The surface covered by this antibody Fv was a stretch of β-strands and adjoining loops, with a little helix at one edge, on a bacterial single-stranded DNA-binding protein. Structures and outcomes alike were computed predictions, never laboratory measurements.

Target sequence: MNKVFLTGKVQGKPEVVYTPKGERIVMFPLWVEEGDFSIDVVFVDREGTPYPADTAKAGVMVGGSLARVPGKGRDALRLTAKKILWMEE

Starting Fv: VH: QVQLQESGPGLVKPSETLSVTCTVSGGSLSSSDYMLGWIRQPPGKGLEWIGSINYEGTTNYNPSLKSRVTISVDTSKNQFSLKLSSVTAADTAVYYCARDILEEDSYGEYFYVLAFSHWGQGTLVTVSS VL: DIQMTQSPSTLSASVGDSVTITCRASQSVYISLAWYQQKPGKAPKLLIYKASTLQSGVPSRFSGSGSGTEFTLTISSLQPDDFATYYCQQSVSPPFTFGQGTKLEIK

This is the structural model for those sequences.
Amino acid sequence: MNKVFLTGKVQGKPEVVYTPKGERIVMFPLWVEEGDFSIDVVFVDREGTPYPADTAKAGVMVGGSLARVPGKGRDALRLTAKKILWMEE
Amino acid sequence: QVQLQESGPGLVKPSETLSVTCTVSGGSLSSSDYMLGWIRQPPGKGLEWIGSINYEGTTNYNPSLKSRVTISVDTSKNQFSLKLSSVTAADTAVYYCARDILEEDSYGEYFYVLAFSHWGQGTLVTVSS
Amino acid sequence: DIQMTQSPSTLSASVGDSVTITCRASQSVYISLAWYQQKPGKAPKLLIYKASTLQSGVPSRFSGSGSGTEFTLTISSLQPDDFATYYCQQSVSPPFTFGQGTKLEIK
């Protein structure tokens, strides 16, 4: 089983890009206060989900799986999100 | 060095179909590193995104034009085509094709930014009786 | 649709000046914002993408900043080659809209 659920705050500035197949991708670093770490989140946004417009520090709940970052060492991980819930702060 | 060249008839009658071809040289459309956009500019006015197409033929159109526009790709000829049906004088514009930036992210994966780094010279298409 | 509004519409300046052009989005575009330069009879030229990333071959006197709904293009130490029309463009959501343009004219 490779399922991860995290709650944290967006760090940095979220980015919207498109895969070669035309899929919309939202990417942001997530700061997880419990455990004092940051992890990069990648979410394929098939539905055009509304994202917090005005803050880089929006609270968020993410659910997905951990994956090794391509071309990096085996200890470099990111969260490939299947679910995302934006929370007002 | 990738280059883009638009070509088309220059003059189209109202109610007919406008057709422009973009020929890509210095690279291959059969590779996955291409996403091309069509942008138009009426004389003396601003820029309007018409639509985009990826290497697999998947399109995304401006909703204001979607009912009249078709974008296609022929990878064997390194060509993209734009067709706009039922034209009026409002469709008179310079038509550009442009290549999107493919950029590697911090994870080593490649994405399109939807910022157009390479443009053709443009071709004026006039809709006139 | 996300509306992109540039200000000013026209800007007069002299060689050697520094100028700032503003682009405002009707809703957040995060950092997915590009700037283009266009001279009469020519295709647009990409200057900046992702709000602040300078395109290869563009002089460092061009810089971009901002996120969310407010963005600026700054041109320091204007050169004769910099007098042109400038457009911003959002890349968050189709239709990928452009600002109406800012014409930078020689004083």

Binder residues carry the prefix H: (heavy chain) or L: (light chain), while unprefixed residues belong to the target. Numbering runs sequentially along each chain and follows no antibody convention. Each mutant was made from, and compared with, the best design up to that point, called the reference. The first reference was the starting Fv, which could not be placed on the target with confidence.

H:Phe111→Lys, in CDR-H3, was predicted to leave binding about the same. The phenylalanine had no reliable contacts, whereas the lysine lay against Val17, Thr19 and Ile25. The methylene groups of lysine can cover such a largely nonpolar patch, but these contacts brought no clear advantage, and the phenylalanine was retained.

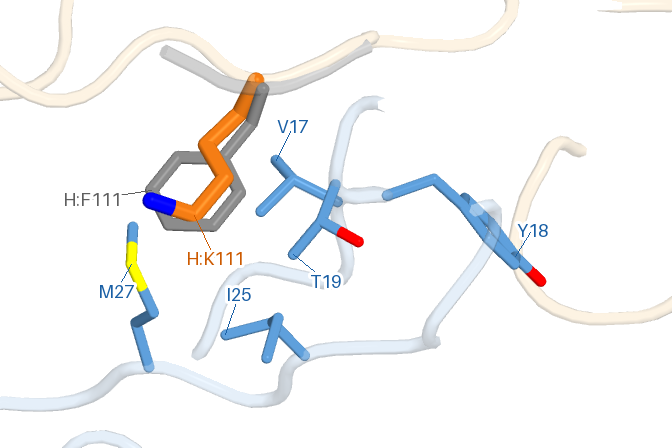
H:Phe111→Lys with Val17, Thr19 and Ile25, the old side chain in gray, the new one in orange and target residues in blue. The close-ups each come from a single predicted structure, whose polar contacts are dashed; some don't hold up in repeat predictions, and the text doesn't count them.

The neighbouring mutation H:Tyr110→Asp was predicted to impair binding. It exchanged a large aromatic side chain in CDR-H3 for a short, charged one. Neither design settled convincingly on the target, so the loss could not be traced to a contact.

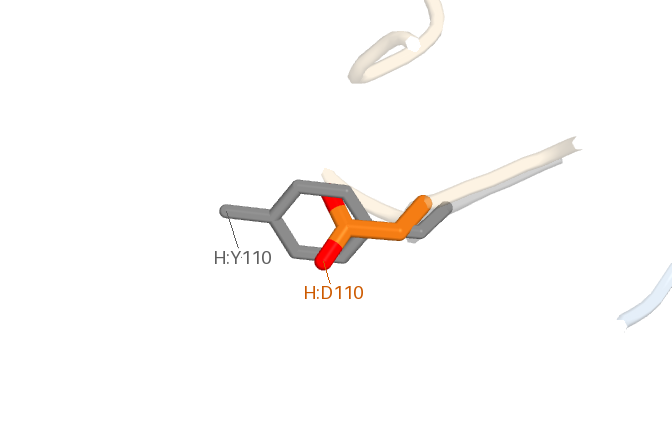
H:Tyr110→Asp, with no target residue near enough to be drawn.

In CDR-H2, H:Thr58→Glu made no appreciable difference to predicted binding. The placement of the Fv remained uncertain, and nothing indicated that the longer, acidic side chain had found a partner. The mutation was not kept.

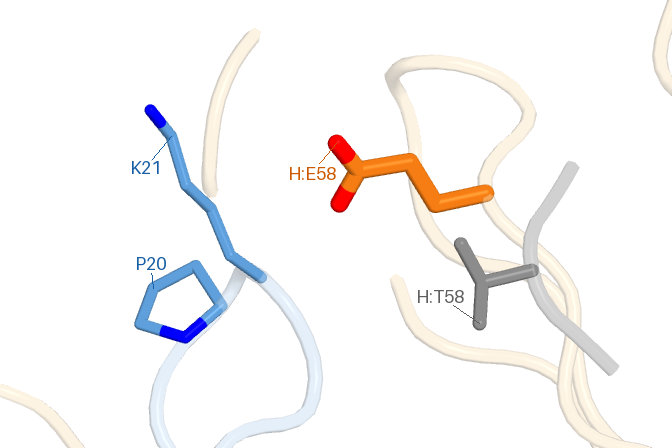
H:Thr58→Glu with target residues Pro20 and Lys21.

H:Leu114→Trp, in CDR-H3, was predicted to diminish binding. An indole offers more surface than leucine but also needs more room. With no dependable pose for either design, crowding was only a possible explanation.

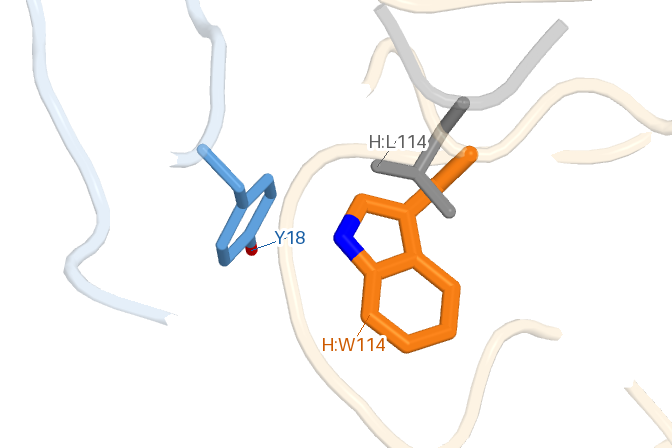
H:Leu114→Trp shown with Tyr18 of the target.

The CDR-H2 mutation H:Asn54→Asp was predicted to impair binding. Aspartate keeps the shape of asparagine but gives up a hydrogen-bond donor and adds a negative charge. Either difference could have mattered, although no contacts could be assigned before or after the change.

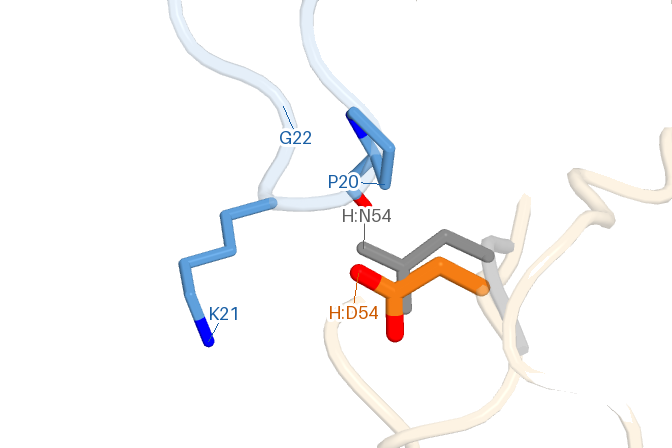
H:Asn54→Asp with Pro20, Lys21 and Gly22.

On the light chain, L:Tyr30→Arg in CDR-L1 was predicted to diminish binding. A flexible, positively charged side chain took the place of an aromatic ring. The complex stayed poorly defined and offered no structural reason for the result.

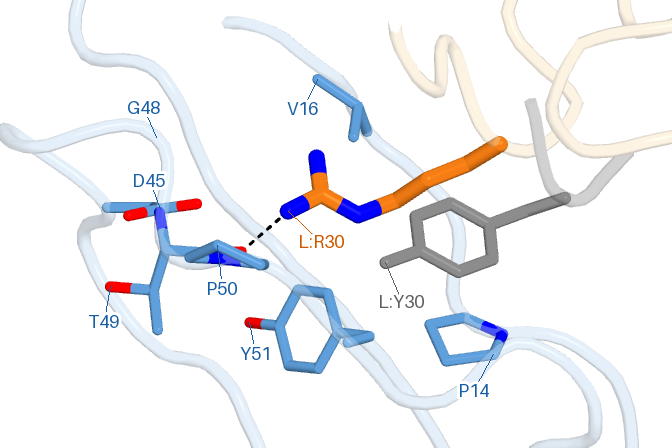
L:Tyr30→Arg with target residues including Pro14, Val16 and Tyr51.

L:Ser32→Phe, in the same loop, was predicted to impair binding. The mutation removed a small hydrogen-bonding side chain and added considerable nonpolar bulk. Without a trustworthy pose, the two effects could not be told apart.

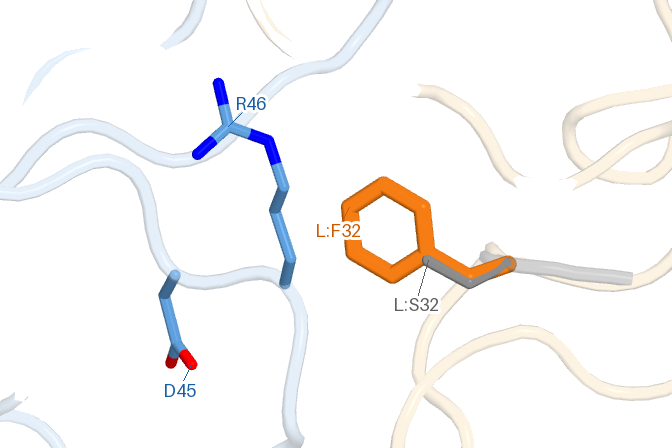
L:Ser32→Phe with Asp45 and Arg46, the old binder superimposed on the new pose.

H:Tyr107→Asp, in CDR-H3, was predicted to diminish binding. Loss of the ring or addition of the charge may have been responsible, but neither residue had contacts certain enough to interpret. The starting Fv remained the reference.

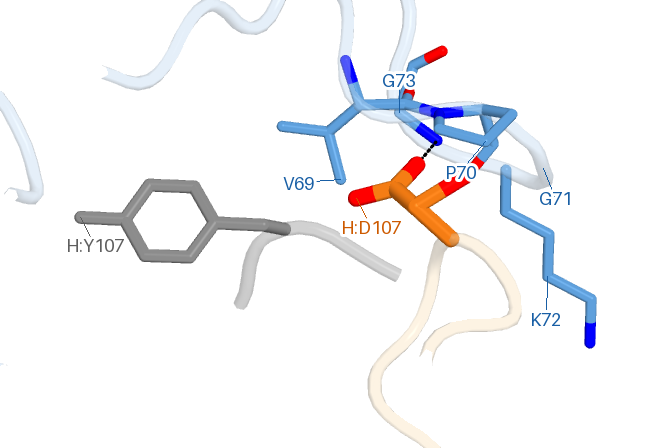
H:Tyr107→Asp with the target segment from Val69 to Gly73, the old binder overlaid on the new pose.

L:Val92→Asp, in CDR-L3, was predicted to boost binding, and this mutant became the reference. Where the valine design had no settled position, the Fv now adopted a defined one. The aspartate formed a salt bridge with Arg24 and a hydrogen bond with Tyr51, while its backbone hydrogen-bonded to Tyr18 and Arg24. A polar side chain probably suited the guanidinium and phenolic hydroxyl at this site better than valine, whose side chain can hydrogen-bond to neither.

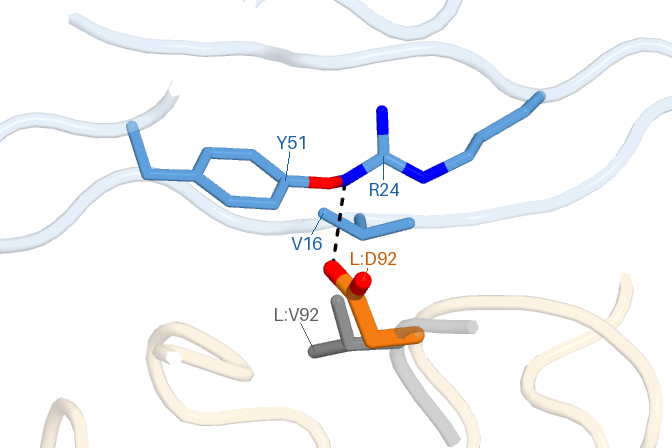
L:Val92→Asp with Val16, Arg24 and Tyr51.

H:Phe111→Tyr and L:Tyr30→Leu, introduced together, were predicted to improve binding, and both were carried forward. In the reference, H:Phe111 rested on Val17, Thr19 and Ile25; the tyrosine kept the first two and met Met27 in place of Ile25. L:Tyr30 had covered Pro14, Val16, Tyr51 and Thr55, and the smaller leucine retained all but Val16. Elsewhere, Arg78 lost its salt bridge with H:Asp105 and its packing with H:Tyr107. Both new side chains preserved largely nonpolar contacts and may simply have fitted better, but the gain could not be assigned to either one.

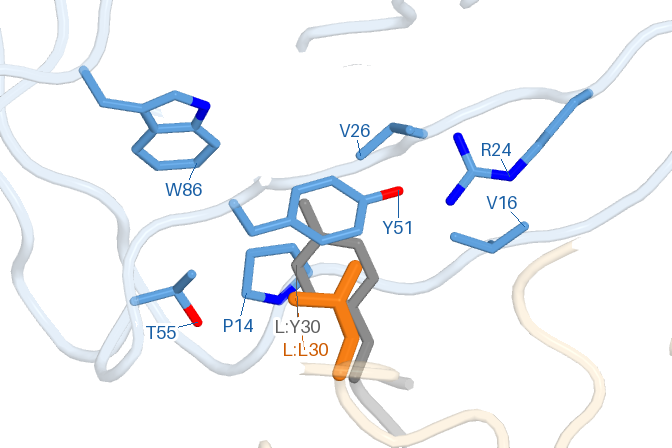
L:Tyr30→Leu with target residues including Pro14, Val16, Tyr51 and Thr55.

Predicted binding was essentially unchanged by H:Tyr112→Val in CDR-H3, and the tyrosine stayed. Both residues made a backbone-to-backbone hydrogen bond with Tyr18, while side-chain packing moved from Pro20 to Tyr18. The salt bridge between H:Asp105 and Arg78 returned, and L:Ser67 lost contact with Lys13. The tolerance suggested that this position worked largely through its main chain, which valine, a residue comfortable in extended conformations, could also present.

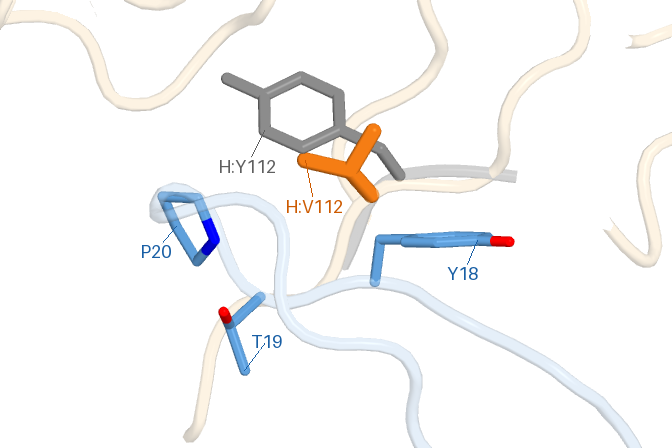
H:Tyr112→Val with Tyr18, Thr19 and Pro20.

The CDR-H3 pair H:Glu109→Asp and H:Leu114→Trp was predicted to impair binding and was discarded. The shorter acid preserved the salt bridge to Arg78, the tryptophan lay against Tyr18 as the leucine had, and H:Asp105 gained a salt bridge to Arg78. The contacts therefore did not explain the loss. The tryptophan was a plausible cause, having been unfavorable alone in the starting Fv, but a cost from shortening the glutamate could not be excluded.

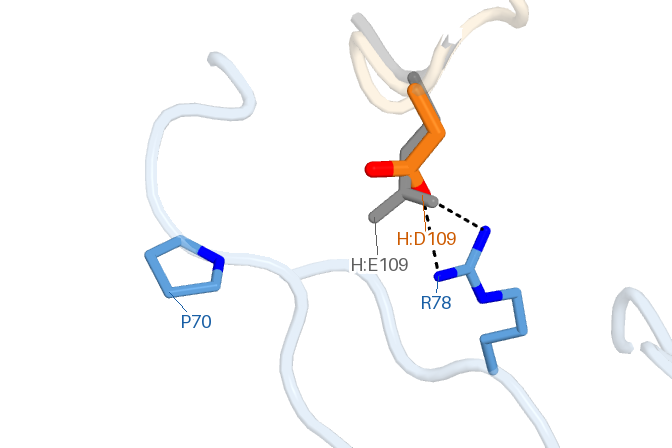
H:Glu109→Asp with Pro70 and Arg78.

L:Asp92→Thr was predicted to improve binding and gave a new reference. Threonine kept the backbone hydrogen bonds to Tyr18 and Arg24, gave up the salt bridge, and packed against Tyr51 instead of hydrogen-bonding to it. New hydrogen bonds appeared nearby, from L:Ser28 to the backbone of Pro52, from L:Ser32 to the backbone of Val16, and from the backbone of L:Ser91 to Tyr18. Meanwhile, L:Leu30 lost contact with Thr55, and L:Ser67 with Lys13.

A negative charge was evidently not required here. Threonine has roughly the shape of the original valine but, like aspartate, is polar. That combination may have let the light-chain loops seat more favorably, with the added hydrogen bonds outweighing the lost ion pair.

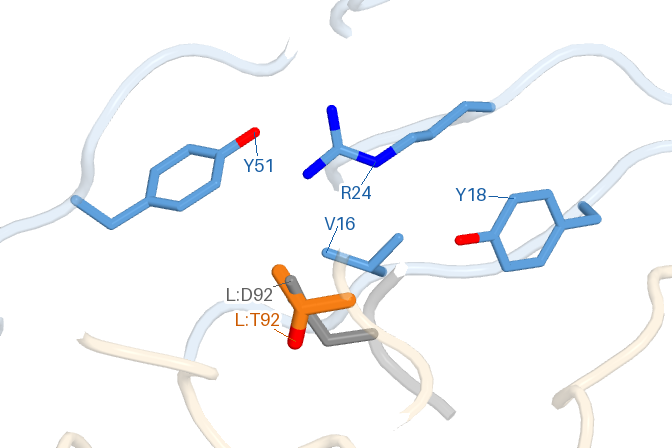
L:Asp92→Thr with Val16, Tyr18, Arg24 and Tyr51.

Combining H:Tyr112→Phe with the reversion L:Leu30→Tyr was predicted to diminish binding greatly, and neither was adopted. The phenylalanine retained the main-chain hydrogen bond with Tyr18 and the contact with Pro20. The restored tyrosine added Val16 to the leucine's contacts with Pro14 and Tyr51, but nearby L:Ser28 lost both its packing against Tyr51 and its hydrogen bond to Pro52. In the heavy chain, H:Ser106 lost its backbone hydrogen bond to Lys72, and H:Glu103 came close to the like-charged Glu15. Packing of H:Tyr55 on Pro20 and a salt bridge from H:Asp105 to Arg78 were gained but did not compensate.

The larger ring in CDR-L1 may have displaced L:Ser28, which would agree with the earlier gain when leucine was introduced. Both comparisons involved a second mutation, however, so a role for the missing hydroxyl of H:Tyr112 remained possible.

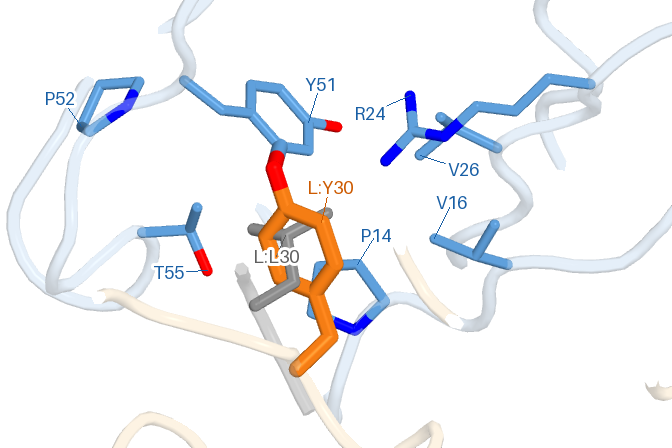
L:Leu30→Tyr with target residues including Pro14, Val16, Tyr51 and Pro52.

H:Tyr110→Phe was predicted to have little effect on binding and was not retained. Either ring only grazed Pro20, and no other contact changed. The hydroxyl thus appeared dispensable. The earlier loss with aspartate may have reflected a need for the ring in shaping the loop, or an intolerance of charge, rather than a direct contact.

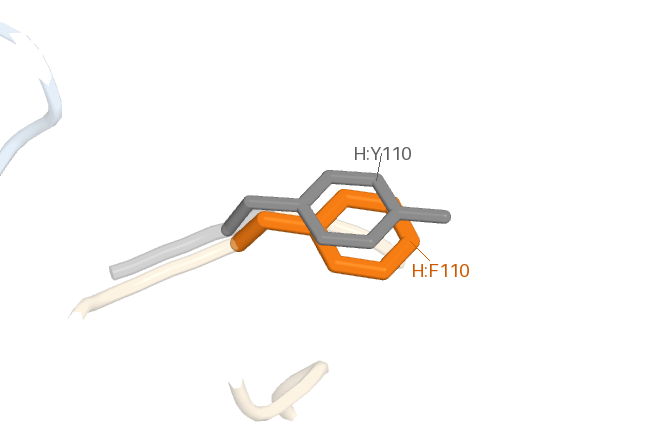
H:Tyr110→Phe, with no target residue within drawing distance.

With L:Lys50→Asn in CDR-L2, predicted binding stayed about level, and the reference stood. The lysine had only brushed Glu15, whereas the asparagine hydrogen-bonded to it. However, H:Glu103 moved near the same acidic residue, and L:Ser32 lost its hydrogen bond to the Val16 backbone. The local gain was probably offset by these changes.

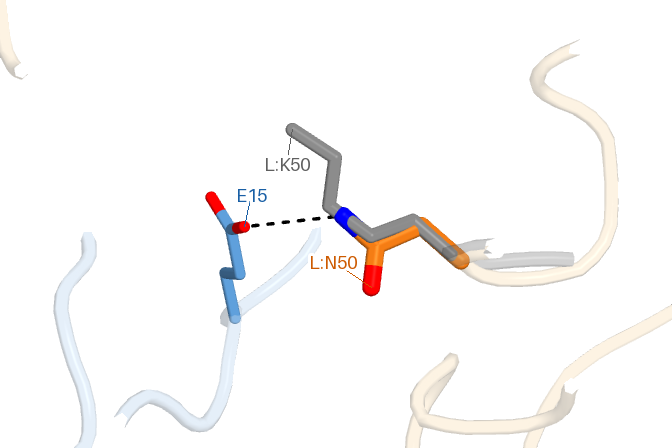
L:Lys50→Asn with Glu15 of the target.

The best design overall was the reference established by L:Asp92→Thr. It differed from the starting Fv by H:Phe111→Tyr, L:Tyr30→Leu and L:Val92→Thr. Together these mutations were predicted to boost binding greatly, although confidence in the modelled interface was only moderate.

Final Fv: VH: QVQLQESGPGLVKPSETLSVTCTVSGGSLSSSDYMLGWIRQPPGKGLEWIGSINYEGTTNYNPSLKSRVTISVDTSKNQFSLKLSSVTAADTAVYYCARDILEEDSYGEYYYVLAFSHWGQGTLVTVSS VL: DIQMTQSPSTLSASVGDSVTITCRASQSVLISLAWYQQKPGKAPKLLIYKASTLQSGVPSRFSGSGSGTEFTLTISSLQPDDFATYYCQQSTSPPFTFGQGTKLEIK

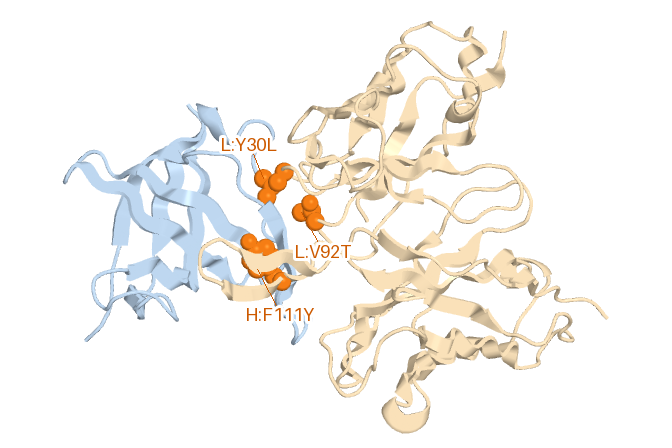
The whole final complex, with the target in pale blue, the binder in pale orange and side chains that differ from the start as orange spheres.

Taken together, the predictions favored a binder that gripped the target segment from Val16 to Pro20 with both chains, centred on Tyr18. That tyrosine was surrounded by H:Tyr111, H:Leu114 and L:Phe96 and hydrogen-bonded by the backbones of H:Tyr112, L:Ser91 and L:Thr92. The clearest preference was for a small polar residue at L:92, beside Arg24 and Tyr51, with threonine ahead of aspartate and both ahead of valine. An aliphatic residue at L:30, against Pro14 and Tyr51, and a tyrosine at H:111, across Val17, Thr19 and Met27, were favored as a pair. Small, neutral hydrogen-bonding side chains at L:28, L:32 and H:54 engaged the target backbone. On another part of the surface, H:Tyr107 lay against Asp40, Val69 and Lys72, and an acid at H:109 paired with Arg78.

The predictions disfavored added bulk at L:32 and H:114, arginine and possibly tyrosine at L:30, and aspartate at H:54, H:107 or H:110. They tolerated phenylalanine at H:110, valine at H:112 and asparagine at L:50 without rewarding them. Extra salt bridges were a poor guide, since the one from H:Asp105 to Arg78 returned only in mutants that fared no better than their reference. Compact packing and hydrogen bonds involving the main chain were the features that most consistently accompanied better predicted binding.